# Nanobody edits against a Caldilineaceae PIN-family toxin

The target is the PIN-family toxin component of a toxin-antitoxin system from Caldilineaceae, possibly a single domain of it. The binder is a 114-residue nanobody, numbered sequentially rather than by an antibody scheme. All structures and binding effects here are model predictions, and experiments might show otherwise.

Target: MIVVLDTNVLVSALLSPFQAPARVLDLVLSGEIDAVIDDRIMAEYREVLARPKFDFDMRAVQDLLDYFEHAGVAVQATPLTIDLPDPDDCLFVEAAASAEAILVSGNLRHFPPENCHGIVVESPRAFLERWQMQNG

Starting design: QVQLVETGGGLVQPGGSLRLSCTASGFTISIYHITWYRQAPGKQRELVAVINALTDITNYTDSVRGRFTISRDNTKNMVYLQMNSLKPEDTAVYYCNVLNTSSWGQGTQVTVSS

Co-folded model of the target and the binder:
């Protein structure tokens, strides 16, 4: 299975190890599922993970970004005509469409289905239920 | 090969101390949530401590809070459990693992006895 991780899912996974976002990230880091990257996604991850409020170890942040660069599924996303509540979320939909990936997001209201070009958008919990049903 | 190996267990008197080590090979521990679990004979494996990926944020089960300290050294790719004020009820096999994995190592035996 191939996913795009909304940045808030990534941050939640790192801050809350016993919640569904962390379990999705664990599947990526074990190689059970693949995470999509492109230059815009990586730039957003770097910017958000560096915010002082999270107090992340910057060397470990670089180790995580290096993992995504090495193990991630790189795409060159085609621009789409997308009308989302937050225009800054369009990059995730474009990457998911290019890779035929599932977009995993904790805030589904940001991704109205009629505006997402037929990609699947799921919460971390709903994605885990799908993955478990397919992988037993 | 991806592996976690526990060492440092032993026999200790009540009130004593031990330091357990968890050595990772084949992957970088800084980006994973790393846990210590323990299992006493006839009991289910229970979570003892966790250290979060990317941070020094830690959490403990109530029975060890204030007595045990989880820490890591990313340059050595190692995680530690410092156990102080040990009690007979701490007797168990201790395991370190990546959170949410189903693969377990051999563990290291800790026995607290007079």
């Amino acid at each position: 299975m191939i996913v795009v991780l909304d940045t808030n899912v990534l941050v939640s996974a790192l801050l809350s190890p016993f919640q569904a976002p962390a379990r999705v990230l664990d599947l990526v880091l074990s190689g059970e599922i693949d995470a999509v990257i492109d230059d815009r996604i990586m730039a957003e991850y770097r910017e958000v993970l560096a915010r002082p409020k999270f107090d992340f170890d910057m060397r470990a942040v670089q180790d995580l970004l290096d993992y995504f660069e090495h193990a991630g599924v790189a795409v060159q996303a085609t621009p789409l005509t997308i009308d989302l509540p937050d225009p800054d979320d369009c990059l995730f939909v474009e990457a998911a469409a290019s890779a035929e990936a599932i977009l995993v997001s904790g805030n589904l209201r940001h991704f109205p289905p009629e505006n997402c070009h037929g990609i699947v958008v799921e919460s971390p919990r709903a994605f885990l239920e799908r993955w478990q049903m397919q992988n037993g | 090969q991806v592996q976690l190996v526990e060492t440092g267990g032993g026999l200790v008197q009540p009130g004593g101390s031990l330091r357990l080590s968890c050595t990772a090979s084949g992957f970088t521990i800084s980006i994973y949530h790393i846990t210590w679990y323990r299992q006493a004979p006839g009991k289910q494996r229970e979570l003892v401590a966790v250290i979060n990926a990317l941070t020094d944020i830690t959490n403990y089960t109530d029975s060890v809070r204030g007595r045990f300290t989880i820490s890591r050294d990313n340059t050595k790719n190692m995680v530690y459990l410092q156990m102080n004020s040990l009690k007979p009820e701490d007797t168990a096999v201790y395991y370190c693992n990546v959170l949410n994995t189903s693969s377990w190592g051999q563990g290291t035996q800790v026995t607290v006895s007079s």

The starting design sits across several target helices and their adjoining loops. In CDR1, T28, S30 and I31 meet the target helix bearing A60, D63, L64 and Y67, while Y32 reaches target L29 and H33 lies against A13, L14 and P17. In CDR2, L54 nestles among target L14, F56, A60, V61 and L64, with T55 beside F56. Binder L47, V50, N52 and L99 surround the target's P17 and F18, and N100 in CDR3 hydrogen-bonds to target D26.

## Y32F+H33N+L99M

After Y32F+H33N+L99M, the binder is predicted to bind far more loosely than the starting design. No reliable pose emerges. Y32F removes the hydroxyl available to bond with the target's L29 backbone, H33N replaces a ring that bonds to the A13 backbone and rests against L14 and P17, and L99M puts a more flexible chain beside P17 and F18. Any of the three could be responsible.

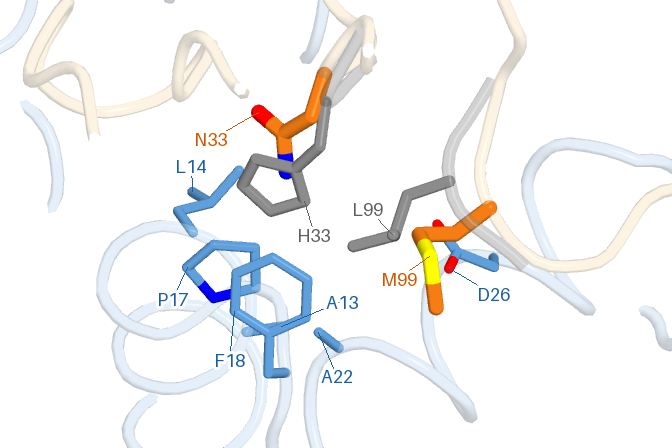
H33N and L99M are laid onto the earlier pose near target A13, L14, P17 and F18, with old side chains gray, new ones orange and target residues blue. Here and below, any dashes link polar atoms that lie close in one sampled model; the text counts only contacts that most of the models share.

## V50A

With V50A, the modelled complex seems much more loosely bound. V50 in CDR2 lies against target F18, and with alanine there the binder has no dependable placement. Losing two methyl groups probably leaves that aromatic ring poorly covered.

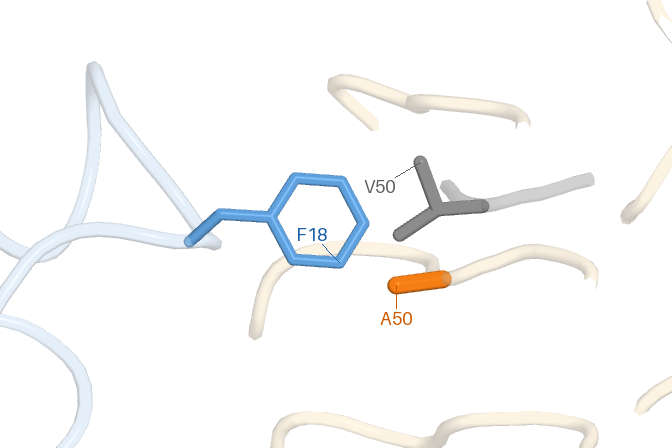
V50A is shown beside target F18.

## L99F

With L99F, predicted binding comes out far weaker than for the current lead, still the starting design. L99 in CDR3 fits against target P17 and F18, whereas the variant finds no convincing pose. Phenylalanine is also hydrophobic, so its larger, rigid shape is the likelier problem.

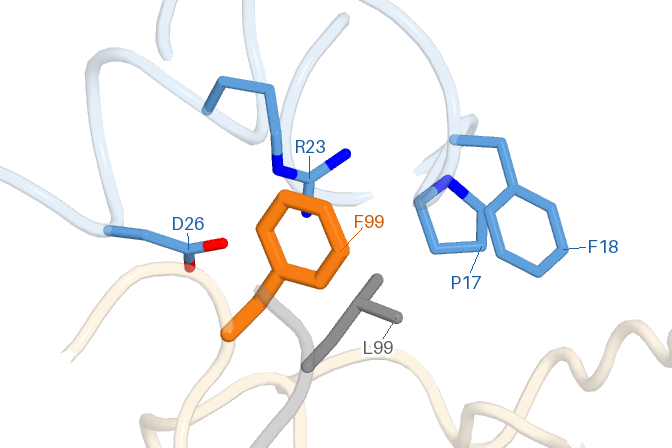
L99F is shown with target P17, F18, R23 and D26.

## T55S

T55S in the binder gives a better predicted binder than the current lead, and the edit is carried forward. Without threonine's methyl group, this CDR2 residue only grazes target F56, while binder N100 settles more closely against target D26. A small shift in seating may help, but the contacts do not clearly explain the gain.

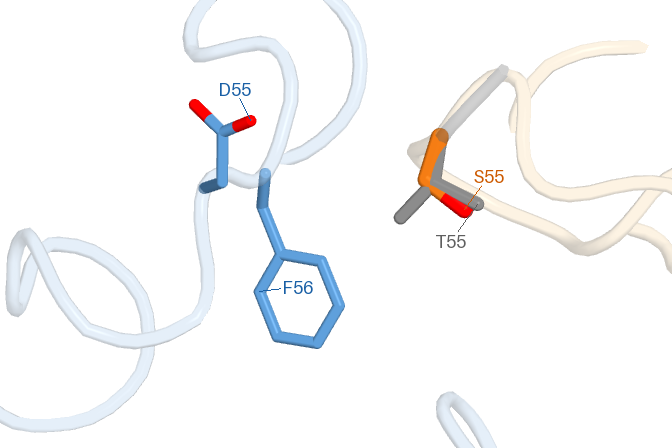
T55S is shown next to target D55 and F56.

## I31A

If the binder undergoes I31A, its complex with the target is expected to form much less readily. I31 spans D63, L64 and Y67 on one face of a target helix, and the alanine variant cannot be placed with confidence. A lone methyl group is probably too short to cover this surface.

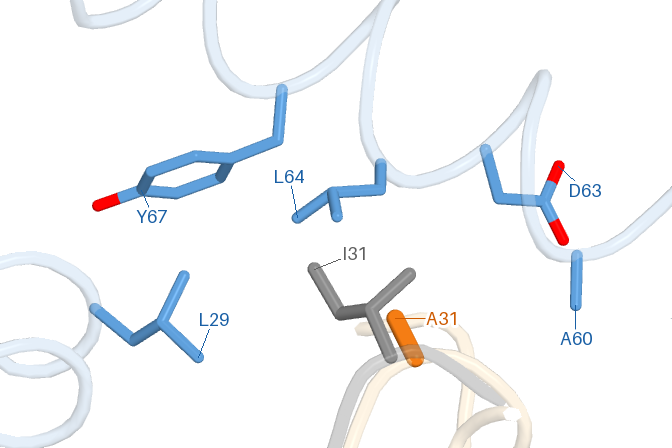
I31A is laid onto the earlier pose near target D63, L64 and Y67.

## L54N

If we introduce L54N, the prediction is much looser binding. L54 fills the hydrophobic pocket of target L14, F56, A60, V61 and L64, and its backbone hydrogen-bonds to that of target D57. The variant has no trustworthy pose. Asparagine is close to leucine in size, but burying its amide here would likely sacrifice hydrogen bonds to water with little in return.

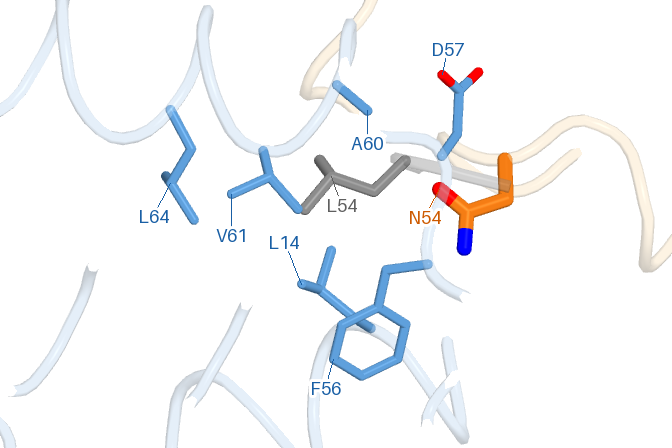
L54N is shown among target L14, F56, D57, A60, V61 and L64.

## S30K+N52I+L54R

After S30K+N52I+L54R, the binder is predicted to hold far more loosely, and its position becomes uncertain. The edits remove the hydrogen bond from binder S30 to target D63 and the one N52 makes to the target's L15 backbone in the current lead. They also aim a charged arginine at the hydrophobic pocket. That is a plausible culprit given L54N, though it is not tested alone.

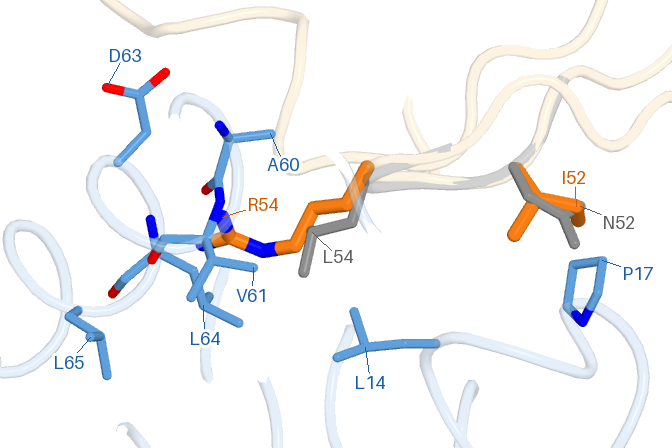
L54R and N52I are laid onto the earlier pose near target L14, P17, A60, V61 and L64.

## T28V+I31L+V50I

With T28V+I31L+V50I, the predicted complex seems much less tightly bound. V28 only brushes target D63, and L31 keeps D63 and L64 but misses Y67. Binder S30 loses both A60 and its hydrogen bond to D63, and N100 loses its close fit against D26. In exchange, I50 adds target P17 to F18, and binder N74 bonds to target D57. These conservative edits together appear to loosen CDR1 from its helix, although their separate roles are unknown.

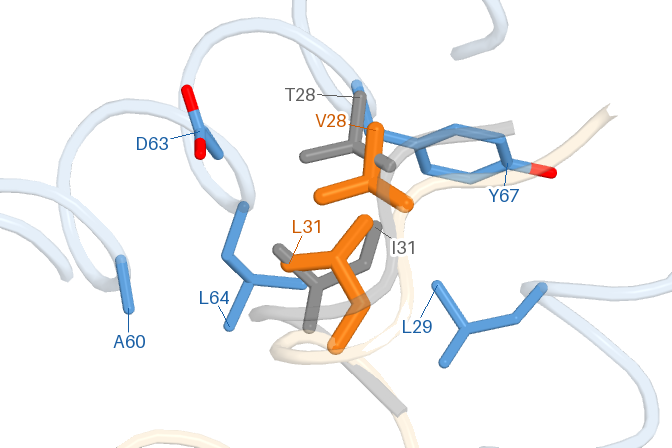
I31L and T28V are shown near target A60, D63, L64 and Y67.

## Y32R+I34M+N52L

With Y32R+I34M+N52L, computed binding comes out stronger than for the current lead, and all three edits join T55S. Like tyrosine, R32 lies against target L29, but it also forms a salt bridge with target D26. L52 gives up asparagine's bond to the target's L15 backbone and stays against P17, a nonpolar neighbor suited to leucine. Position 34 makes no lasting target contact before or after. The salt bridge is an attractive explanation, but this variant cannot assign the credit.

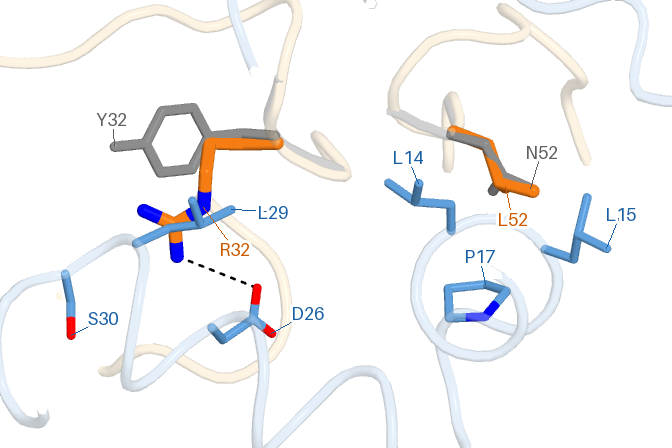
N52L and Y32R are shown with target L15, P17, D26 and L29.

## R32Y

R32Y in the binder yields a far poorer predicted binder than the current lead. Tyrosine keeps the contact with target L29 and bonds to its backbone, but the salt bridge to D26 disappears and the pose shifts. Because M34 and L52 remain, this reversal isolates arginine's value in this background, most likely through its pairing with the aspartate.

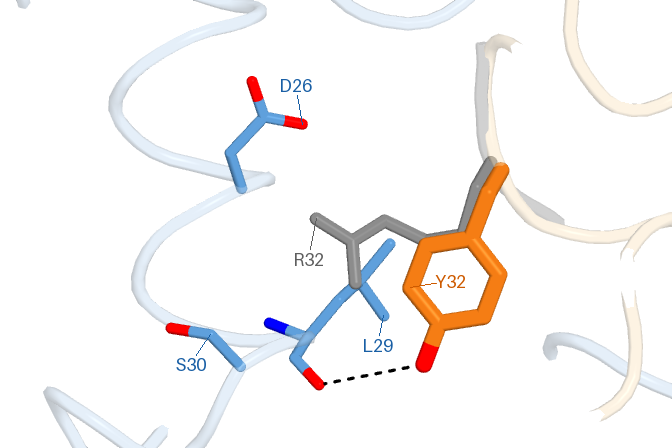
R32Y is shown beside target D26, L29 and S30.

## S30R+A53F+N100S

If the binder undergoes S30R+A53F+N100S, the complex is predicted to form far less readily. No well-defined pose remains. Arginine replaces the small serine that bonds to target D63, phenylalanine adds bulk where A53 only skims target L14, and S100 shortens the side chain reaching D26. Crowding, lost hydrogen bonds or both could account for this.

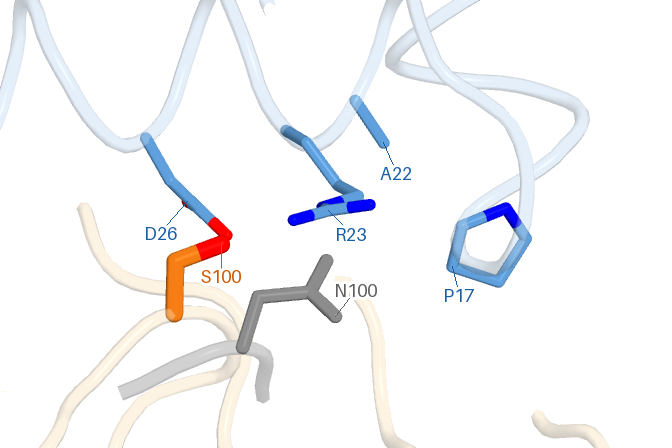
N100S is shown near target P17, A22, R23 and D26.

## L52F+S55L+L99M

If we introduce L52F+S55L+L99M, we expect much looser binding. The model cannot settle on a binding mode. F52 and M99 reshape the binder's surface against target P17 and F18, while L55 adds bulk beside F56. All three new residues are hydrophobic, which suggests that shape matters as much as greasiness here. L99M again comes with other edits, so its own effect stays unknown.

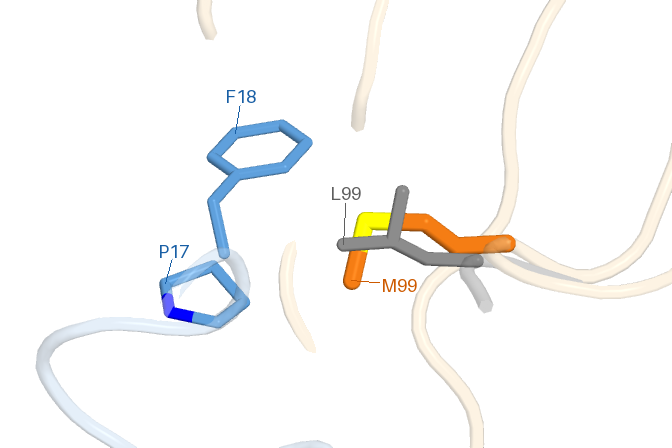
L99M is shown against target P17 and F18.

## R32K+L54F+N100G

After R32K+L54F+N100G, the binder is expected to bind much more loosely, with no credible pose. Lysine keeps the charge facing target D26 but lacks arginine's reach and forked hydrogen bonding. Glycine removes the other side chain bonded to D26, and phenylalanine enlarges the residue in the hydrophobic pocket. The combination cannot show whether lysine alone would serve.

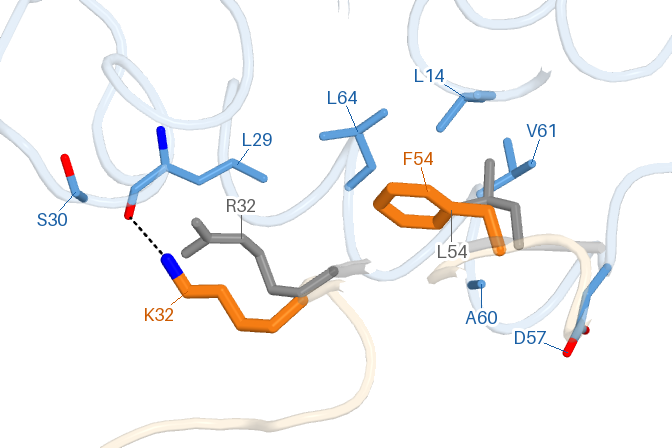
L54F and R32K are shown with target L14, L29, A60, V61 and L64.

## I57V+N100Y+T101S

With I57V+N100Y+T101S, the modelled complex seems more tightly bound, and this variant becomes the current lead. Where N100 contacted only target D26, Y100 lies along A22, R23 and D26 and trades the hydrogen bond to D26 for one to the P17 backbone. Binder positions 57 and 101 have no persistent target contact before or after. Tyrosine's broad ring and polar tip are therefore the likeliest source of the gain, though the edit is not isolated.

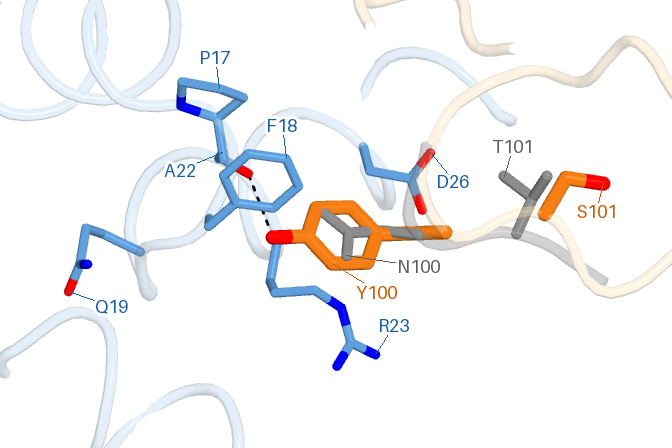
N100Y and T101S are shown near target P17, A22, R23 and D26.

## L52A+S55A+V98L

With L52A+S55A+V98L, predicted binding comes out weaker than for the current lead. L52 now rests against both target L15 and P17, whereas A52 only grazes L14 and P17. A55 makes faint contact with target D55 and F56, and L98 loses valine's marginal contact with D26. Binder R32 gains a hydrogen bond to target S30, but that appears not to offset the thinner packing.

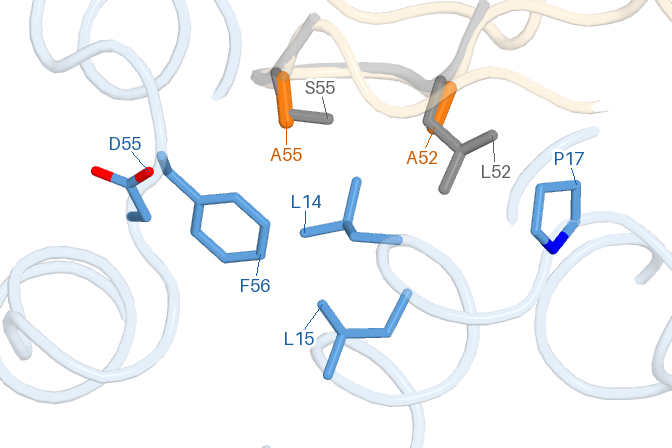
L52A and S55A are shown with target L14, L15, P17, D55 and F56.

## L54F

L54F in the binder makes a far poorer predicted binder than the current lead. Phenylalanine keeps leucine's pocket contacts and the backbone bond to target D57. The losses lie elsewhere: binder T28 leaves target D63, binder S30 leaves A60, and L52 leaves L15. The larger ring probably props the neighboring binder residues away from the surface.

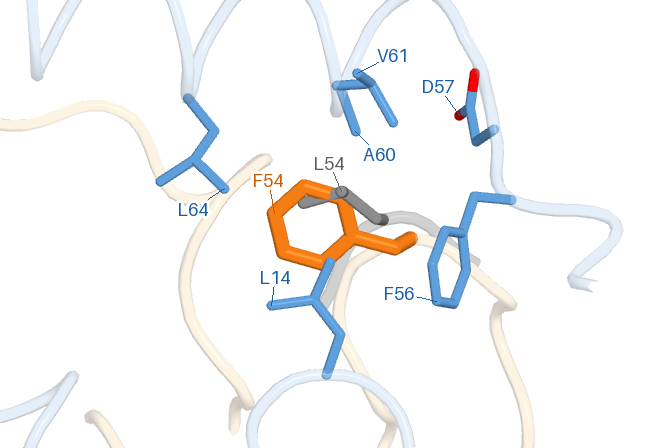
L54F is shown among target L14, F56, D57, A60, V61 and L64.

## The best design and what the target favors

The best design carries Y32R+I34M+N52L+T55S+I57V+N100Y+T101S. It is predicted to bind far better than the starting design, with a confidently modelled interface.

Final design: QVQLVETGGGLVQPGGSLRLSCTASGFTISIRHMTWYRQAPGKQRELVAVILALSDVTNYTDSVRGRFTISRDNTKNMVYLQMNSLKPEDTAVYYCNVLYSSSWGQGTQVTVSS

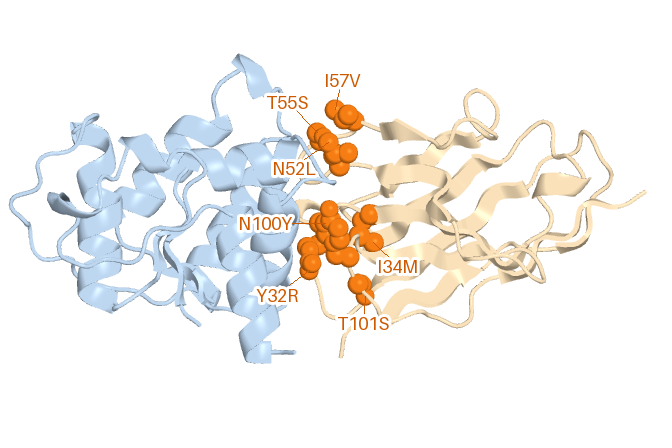
The final complex is shown with the target pale blue, the binder pale orange and the side chains that differ from the start as orange spheres.

The predictions favor closely fitted aliphatic side chains at the core of the interface. That means leucine at binder position 54 for the pocket around target L14, F56 and L64, isoleucine at 31 for the helix face reaching Y67, and V50 and L99 around the target's P17 and F18. L47, H33 and L52 complete the cover of this region, though none is tested alone.

Around that core, the models favor arginine at 32 to pair with target D26 and a small serine at 55 beside F56. With less direct evidence, they favor tyrosine at 100 along A22 and R23, and keeping binder T28 and S30 against target D63.

They disfavor alanine at 31 or 50, phenylalanine at 54 or 99, a polar residue in the pocket, and a return to tyrosine at 32. An edit that keeps its own contacts can still dislodge its neighbors, so each is best judged across the whole interface.